# A nanobody against the talin F0 domain, swap by swap

The most distinctive residue of this site was a tryptophan in a loop near the end of the target chain, directly after a phenylalanine. The target was a talin N-terminal F0 domain-containing protein from Bilateria, possibly just one domain of it, and the binder was a nanobody. All structures and outcomes here were inferred from computed models of the interface, and none was measured.

Target sequence: MVAITLDIVYQGKGVRKTMKFEPSNLVQDVIRIAKDKVGASGAAHDYGLIRLDEDPSKSYWLEGSKPLDYYLLRNNVNLHFYGFWVG

Starting nanobody: QVQLVESGGGLVQAEGSLRLSCLVSGDTSSILSMGWYRQAPGKQREFVARIDYFGKLYYADSVRGRFTISKDNSKKTLYLQMGSLQPEDTAVYYCRLLGTSDYWGQGTQVTVSS

This is the structural model for those sequences.
């Protein structure tokens, strides 16, 4: 029941926001909330959250249907908010 | 599920130009990168160009300065503008989408005659 603090990075507007969520929050709900906080103008379903690696082939999207705690995230991890077509 | 449909291939004379298109349909919420690959007869498939998640463009050395990758966000279409074409560019060109899964189009033939 301890909140998770995430650093949400949105390159489209050069915005970084520190946000708190519950471990049980679904990634799809996190995306919807993050979209509003970072000021992204597209539809929520066109965005996702990426955990980046130095090797791009090891980077991955967080699945919308999974809870945050599925991913074993530590506080202040950087998650990139991104939509390929919407910026 | 994602579908990729390439078009714009054909026969062109050396030094000519072509523009390839790749129309993306289905769930496009999870794209890390998109790009173009090509395979000539008897050769392995090779990288041509890519747009990554940051919007950075990458090119194989053999096409740098001659080919331009771009996209039209409203049409969900990836492009490859190919200029100064040479017979060595003859190949089947494939659109690739790397996302939650790895997707490939069925390819479009480009033939450059001397």
């Amino acid at each position: 029941m301890v909140a998770i603090t995430l650093d949400i990075v949105y390159q489209g507007k050069g915005v970084r926001k520190t946000m708190k969520f519950e471990p049980s929050n679904l990634v799809q709900d996190v995306i919807r909330i993050a979209k509003d906080k970072v000021g992204a103008s597209g539809a929520a379903h066109d965005y996702g959250l990426i955990r980046l690696d130095e090797d791009p082939s090891k980077s991955y999207w967080l699945e919308g249907s999974k809870p945050l705690d599925y991913y074993l995230l530590r506080n202040n991890v950087n998650l990139h908010f991104y939509g390929f077509w919407v910026g | 599920q994602v579908q990729l449909v390439e078009s714009g291939g054909g026969l062109v004379q050396a030094e000519g130009s072509l523009r390839l298109s790749c129309l993306v349909s289905g769930d496009t919420s999870s794209i890390l990168s998109m790009g173009w690959y090509r395979q000539a007869p008897g050769k392995q498939r090779e990288f041509v160009a890519r747009i990554d998640y940051f919007g950075k463009l990458y090119y194989a050395d053999s096409v740098r300065g001659r080919f331009t990758i771009s996209k039209d966000n409203s049409k969900k279409t990836l492009y490859l503008q190919m200029g100064s074409l040479q017979p060595e560019d003859t190949a089947v060109y494939y659109c690739r989408l790397l996302g939650t899964s790895d997707y490939w189009g069925q390819g479009t033939q480009v033939t450059v005659s001397s």

Numbering runs sequentially along each chain and follows no antibody scheme. At the start, binder I31, M34 and K71 lay against target F84 and W85, with binder V24, N73 and K76 also touching W85. Binder K76 formed a salt bridge with target D46, while binder L32 and Y53 covered a hydrophobic patch made of target I50, L52, W61 and Y82. The starting nanobody served as the current lead until a variant outranked it.

## Trial 1: I51M and Y53F

With I51M and Y53F in CDR2, binding was expected to stay about level with the current lead. Methionine met target F84 as isoleucine had. Phenylalanine kept the tyrosine's contacts with target I50, L52 and Y82, including a backbone hydrogen bond to Y82 that needed no hydroxyl. Neither swap was kept.

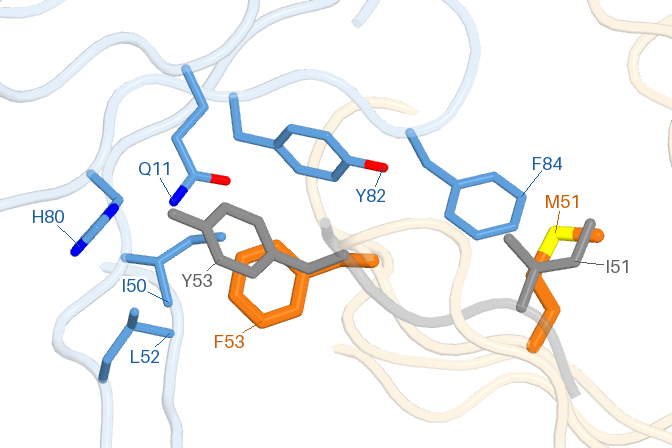
Y53F and I51M near target I50, L52, Y82 and F84, with old side chains gray, new ones orange and target residues blue. Here and below, any dashes link polar atoms that lie close in one sampled model; a bond that most other predictions lack is treated as absent in the text.

## Trial 2: L32V

For the binder carrying L32V in CDR1, predicted association was disfavored relative to the current lead. Leucine had rested on target I50 and W61, and the variant could not be placed reliably. Valine is shorter and may have fallen short of that patch.

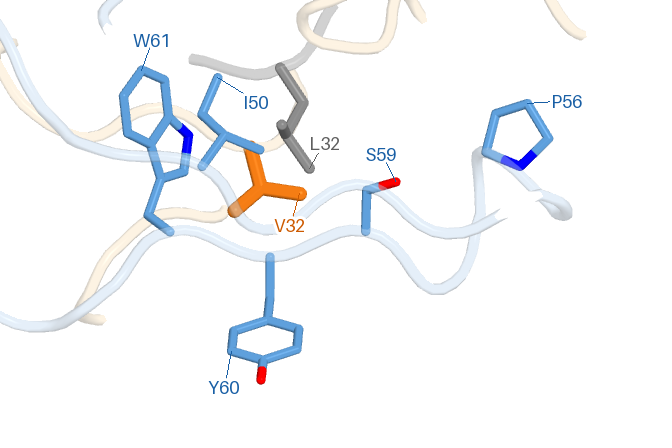
L32V with target I50, Y60 and W61.

## Trial 3: G99L

What G99L in CDR3 did to predicted binding was improve it. Glycine had only grazed target W61, whereas leucine reached target P56, and that added nonpolar contact plausibly helped. Binder L32 also picked up target Y82 and binder T100 met target S59, while binder Y53 left target I50 and binder F54 left target L52. This variant became the current lead.

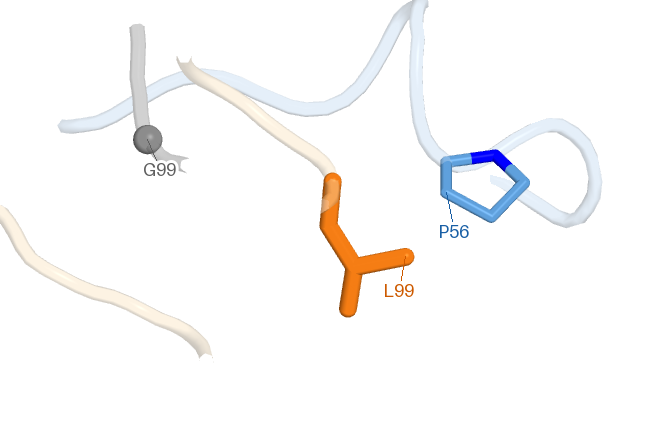
G99L beside target P56, with the old binder laid onto the new pose.

## Trial 4: I31V, L32E, L57I and L99S

The predicted effect of I31V, L32E, L57I and L99S was negative. No dependable pose emerged. The swaps shortened the side chain on target F84 and W85, put a charge where leucine had met target I50, W61 and Y82, and removed the leucine on target P56. Binder L57 had made no lasting contact. Burying a glutamate could have been costly, but no swap was isolated.

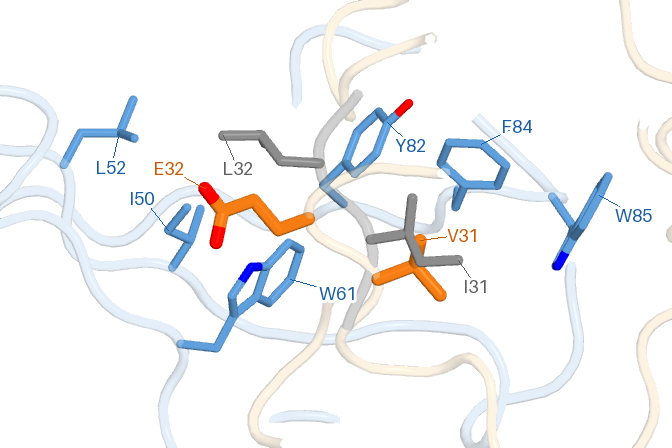
L32E and I31V with target I50, W61, Y82, F84 and W85.

## Trial 5: L32Y

If L32Y went ahead, the current lead was predicted to remain the far better binder. The leucine had fitted against target I50, W61 and Y82, and with tyrosine the binder's position became uncertain. A bulky ring may have been hard to accommodate among this design's neighboring side chains.

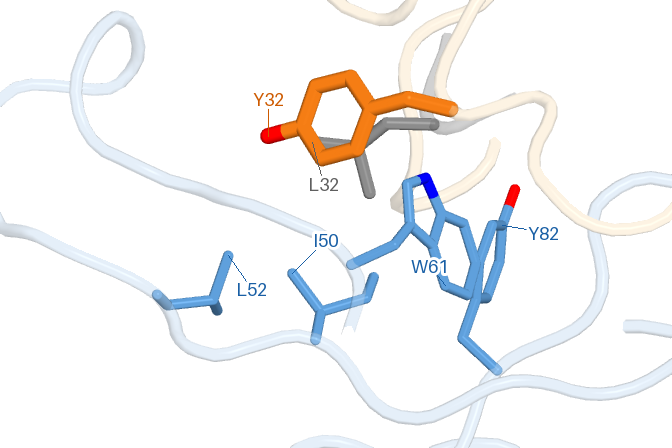
L32Y with target I50, L52, W61 and Y82.

## Trial 6: I51M and Y53F

Given I51M and Y53F, now alongside L99, the model expected diminished binding. Position 51 still touched target F84, and position 53 still touched target L52 and Y82. The losses lay elsewhere: binder L32 left target Y82 and binder T100 left target S59. Both contacts had arrived with G99L, which may explain why a previously neutral pair now carried a cost.

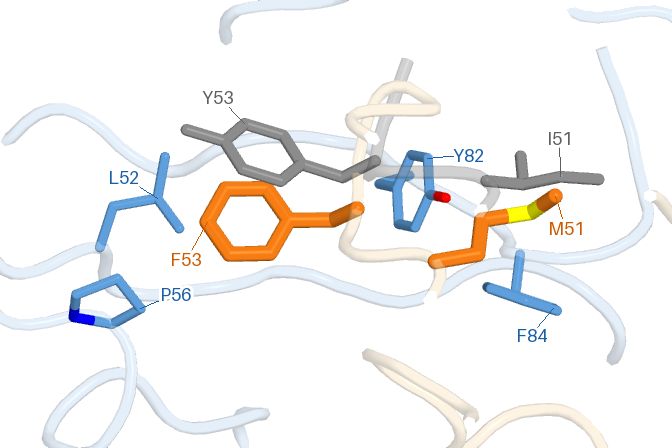
Y53F and I51M with target L52, P56, Y82 and F84.

## Trial 7: M34I and Y53F

Once M34I and Y53F were made, binding was expected to decrease relative to the current lead. Binder M34 in CDR1 had lain against target F84 and W85, and binder Y53 against target L52 and Y82. The variant gave no trustworthy pose. Branched isoleucine may have fitted the aromatic pair less well than flexible methionine, though its share could not be separated.

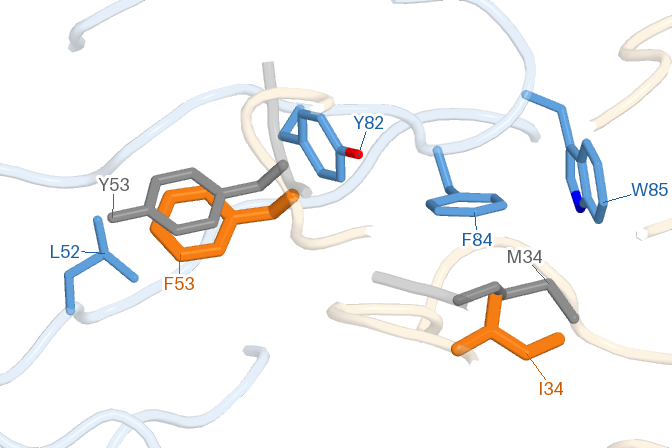
Y53F and M34I with target L52, Y82, F84 and W85.

## Trial 8: S29A and L32Y

For the binder carrying S29A and L32Y in CDR1, predicted association was about on par with the current lead. The pose, however, changed. Serine had brushed target H45 and W61, while alanine had no consistent partner, and tyrosine only skimmed target Y82. Adding S29A thus offset the penalty of L32Y alone, for reasons these sparse contacts did not explain. The pair was not kept.

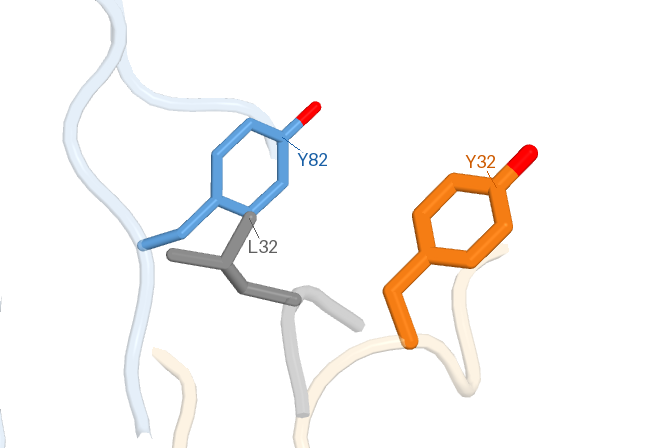
L32Y beside target Y82, with the old binder laid onto the new pose.

## Trial 9: Y53F

What Y53F alone did to predicted binding was reduce it. The ring stayed on target L52 and Y82, but binder S30 lost its packing on target W61 and binder T100 lost target S59. The hydroxyl had made no evident hydrogen bond to the target, so the cost seemed indirect, perhaps a small shift in how the loops sat.

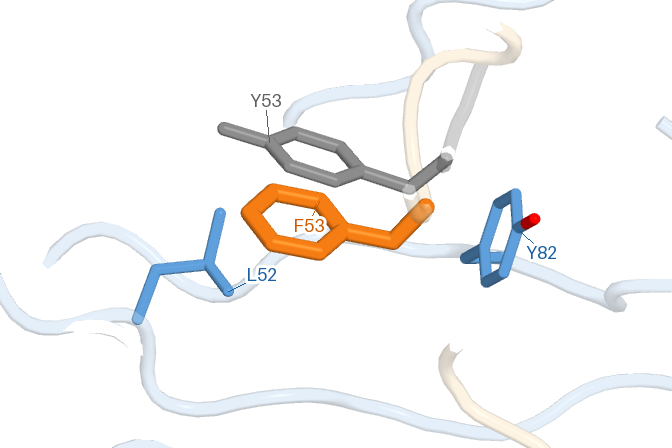
Y53F with target L52 and Y82.

## Trial 10: L32Y, S33G, L99S and T100Y

The predicted effect of L32Y, S33G, L99S and T100Y was strongly negative. The model could not settle on a pose. The swaps disturbed CDR1, where L32 had covered the hydrophobic patch and S33 had grazed target F84, and CDR3, where L99 and T100 had met target P56 and S59. Glycine may also have loosened CDR1, but the cause remained unresolved.

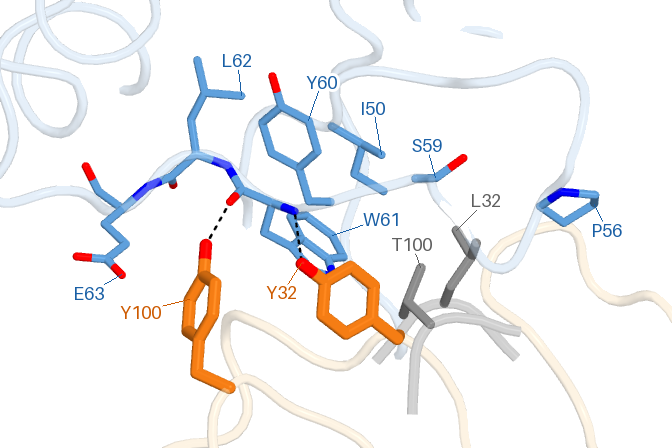
L32Y and T100Y with target I50, P56, S59, Y60 and W61.

## Trial 11: S29A and F54E

If S29A and F54E went ahead, the current lead was predicted to be outperformed. Alanine settled against target D46, where serine had only glanced off target H45 and W61. In CDR2, phenylalanine had touched target Q11, H80 and Y82, while glutamate hardly reached Q11. Shedding that ring may have let neighboring residues seat better, though neither swap could be credited alone. Both entered the current lead.

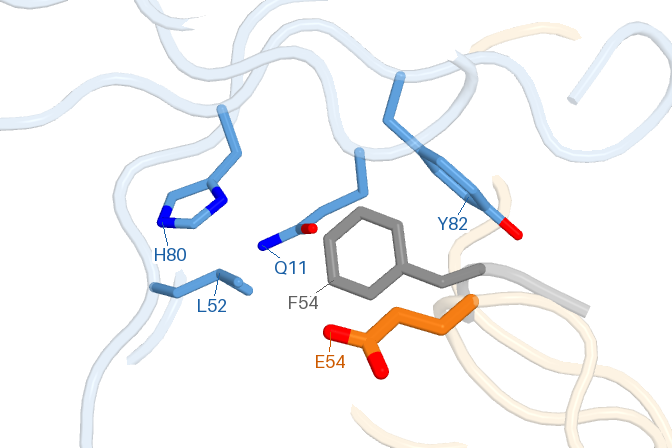
F54E with target Q11, L52, H80 and Y82.

## Trial 12: I31P, L32I, I51V and L99I

Given I31P, L32I, I51V and L99I, the model expected greatly diminished binding. No reliable pose was found. Binder L32 had by now spanned target I50, L52, W61 and Y82, with a backbone hydrogen bond to Y82. Binder I31 had met target F84 and W85, binder I51 target F84, and binder L99 target P56. All replacements were nonpolar, suggesting that shape mattered, and proline may have distorted CDR1.

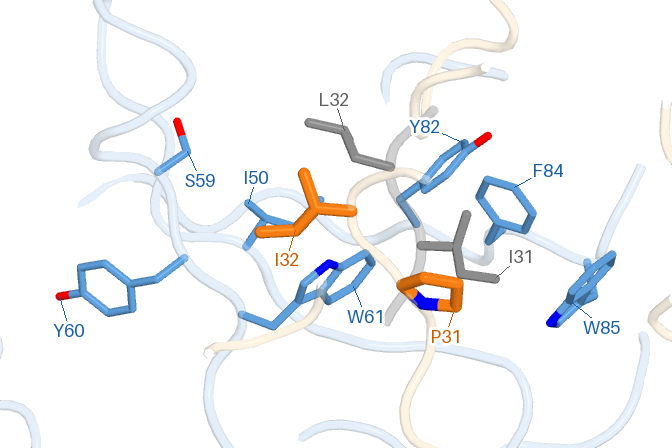
L32I and I31P with target I50, W61, Y82, F84 and W85.

## Trial 13: I31Y, M34V, Y53F and T100I

Once I31Y, M34V, Y53F and T100I were introduced, binding was expected to fall far below the current lead. The variant's placement was uncertain. Two swaps resized the side chains against target F84 and W85. The others removed hydroxyls from binder Y53 and T100, which in this lead hydrogen-bonded to target H80 and W61, respectively. Either kind of change could have contributed.

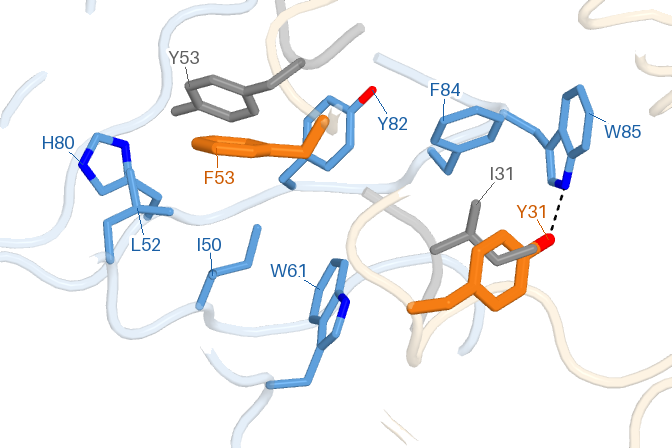
Y53F and I31Y with target W61, H80, Y82, F84 and W85.

## Trial 14: L32Y, Y53F, L57I and L99S

For the binder carrying L32Y, Y53F, L57I and L99S, predicted association was favored over the current lead. Binder Y32 gave up target L52 and Y82, lay against target I50, Y60 and W61, and hydrogen-bonded to the W61 backbone. Binder F53 lost target Q11 and H80 but spread across target I50, L52, W61 and Y82, and binder E54 gained packing and a hydrogen bond with target Y82.

Binder I57 and S99 made no persistent contact, so target P56 was released. Binder T100 lost target S59 and W61, and binder T28 lost a backbone hydrogen bond to target W85. L32Y and Y53F had each scored poorly alone in an earlier lead, so the two rings probably depended on each other or on their new surroundings. All four swaps entered the current lead.

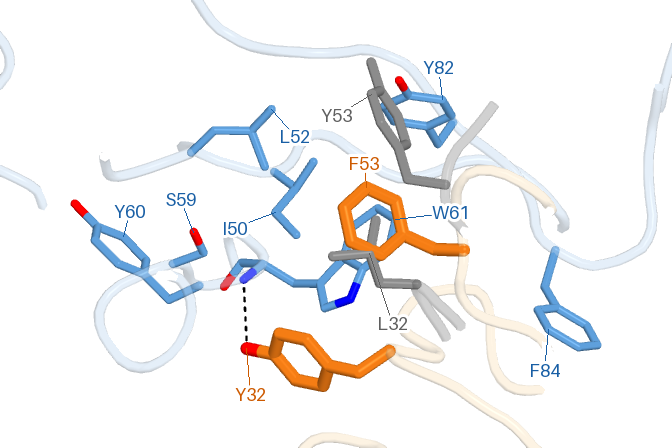
L32Y and Y53F with target I50, L52, Y60, W61 and Y82.

## Trial 15: A29S, I31V, F53I and E54F

What A29S, I31V, F53I and E54F did to predicted binding was reduce it sharply. Serine merely brushed target D46 and Y47, where alanine had packed. Valine lost target W85 despite gaining a backbone hydrogen bond to target W61, and isoleucine lost target L52 and Y82. Binder F54 touched those two but could not replace the glutamate's hydrogen bond. Binder Y32 also left target I50, and a new contact between binder T28 and target W85 evidently did not compensate.

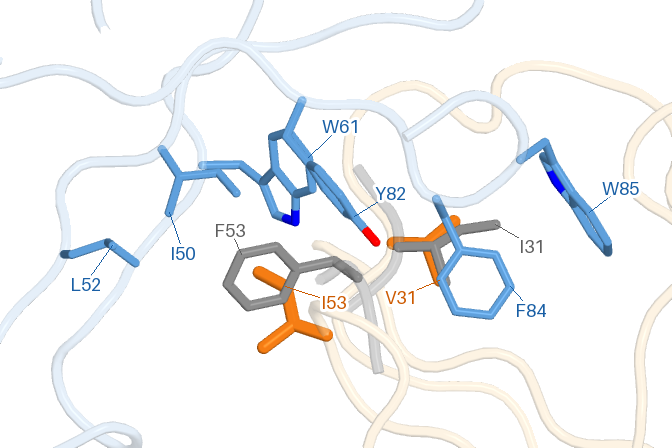
F53I and I31V with target I50, L52, W61, Y82, F84 and W85.

## Trial 16: Y32F and I51L

The predicted effect of Y32F and I51L was strongly negative. Leucine still met target F84. Phenylalanine stayed on target Y60 and W61 but lost target I50 and the hydrogen bond to the W61 backbone. Binder F53 left target W61 while gaining a backbone hydrogen bond to target Y82, and binder E54 lost Y82 altogether. The tyrosine hydroxyl may have anchored this arrangement, although I51L could have shared the blame.

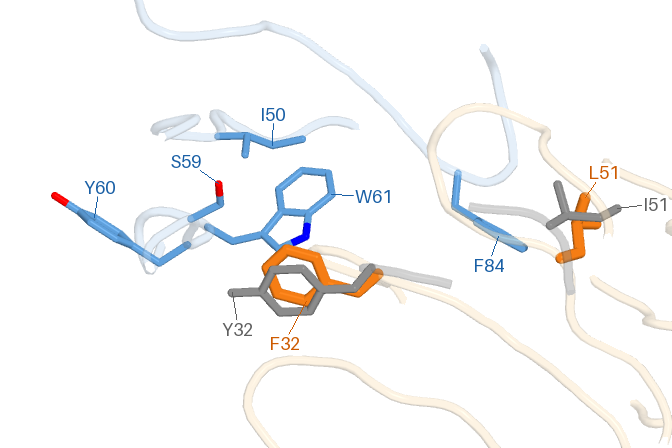
Y32F and I51L with target I50, Y60, W61 and F84.

## Trial 17: I31V

If I31V went ahead, the current lead was predicted to stay much the better binder. Valine kept target F84 but no longer reached target W85, and binder I51 lost F84. Removing a single methyl group apparently loosened the packing around both target rings.

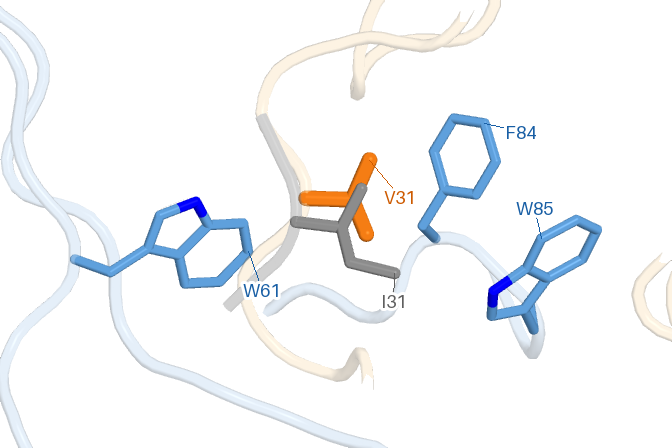
I31V with target W61, F84 and W85.

## Trial 18: D27G, S30Y, D52S and F53M

Given D27G, S30Y, D52S and F53M, the model expected much weaker binding. It offered no convincing pose. Binder D27 had sat near the like charge of target D46, and binder D52 had only grazed target F84. Any relief from removing that repulsion was outweighed, perhaps because tyrosine crowded the spot where binder S30 met target W61, or because methionine covered the hydrophobic patch less well than F53.

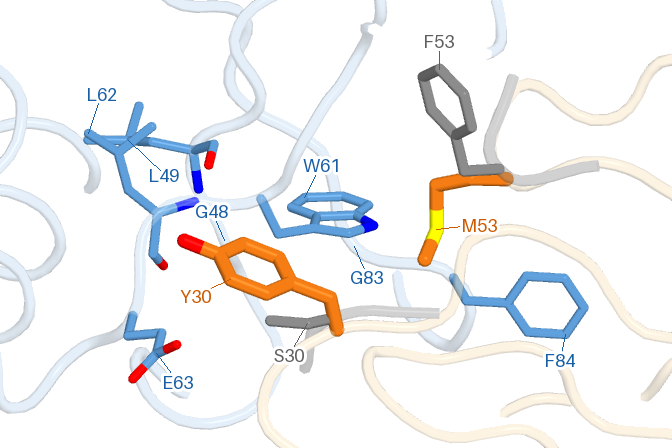
F53M and S30Y with target G48, W61 and F84, with the variant laid onto the earlier design's pose.

## The best design

The best design came from trial 14 and differed from the start by S29A, L32Y, Y53F, F54E, L57I and G99S. It was predicted to bind far better than the starting nanobody, with moderate confidence in the modelled interface.

Final nanobody: QVQLVESGGGLVQAEGSLRLSCLVSGDTASIYSMGWYRQAPGKQREFVARIDFEGKIYYADSVRGRFTISKDNSKKTLYLQMGSLQPEDTAVYYCRLLSTSDYWGQGTQVTVSS

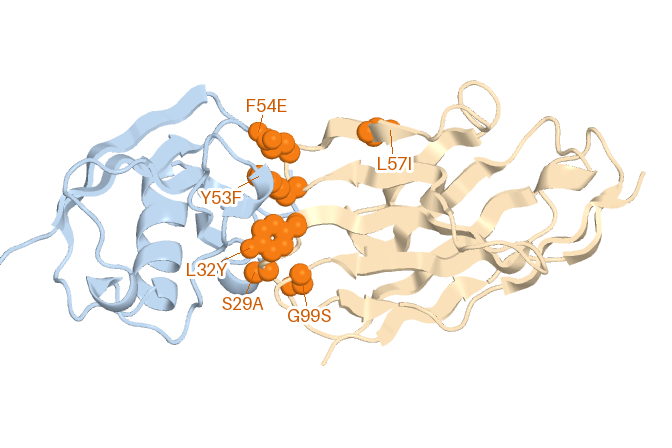
The whole final complex, with the target pale blue, the binder pale orange and side chains that differ from the start as orange spheres.

## What this target wants from a binder

The predictions favored close nonpolar packing around target F84 and W85, supplied by binder I31 and M34, with I51 on F84. Isoleucine at 31 had the clearest support, since valine alone was costly. Framework V24, K71, N73 and K76 also lined W85, with K71 hydrogen-bonded to the target F84 backbone and K76 paired with target D46, but none was varied.

On the patch around target I50, L52, Y60, W61 and Y82, the predictions favored binder Y32, with its hydrogen bond to the W61 backbone, beside an aromatic F53. These came with a small A29 against target D46 and Y47, and a polar E54 bonded to target Y82. Such residues are best treated as a set, because their value appeared only in combination. Binder L99 on target P56 helped an earlier lead but was absent from the best design.

The predictions argued against shortening binder positions 31 or 32 to valine and against introducing Y32 or F53 in isolation. Less directly, they disfavored removing the hydroxyl from Y32, trading the F53 ring for an aliphatic chain, or replacing M34 with a branched residue.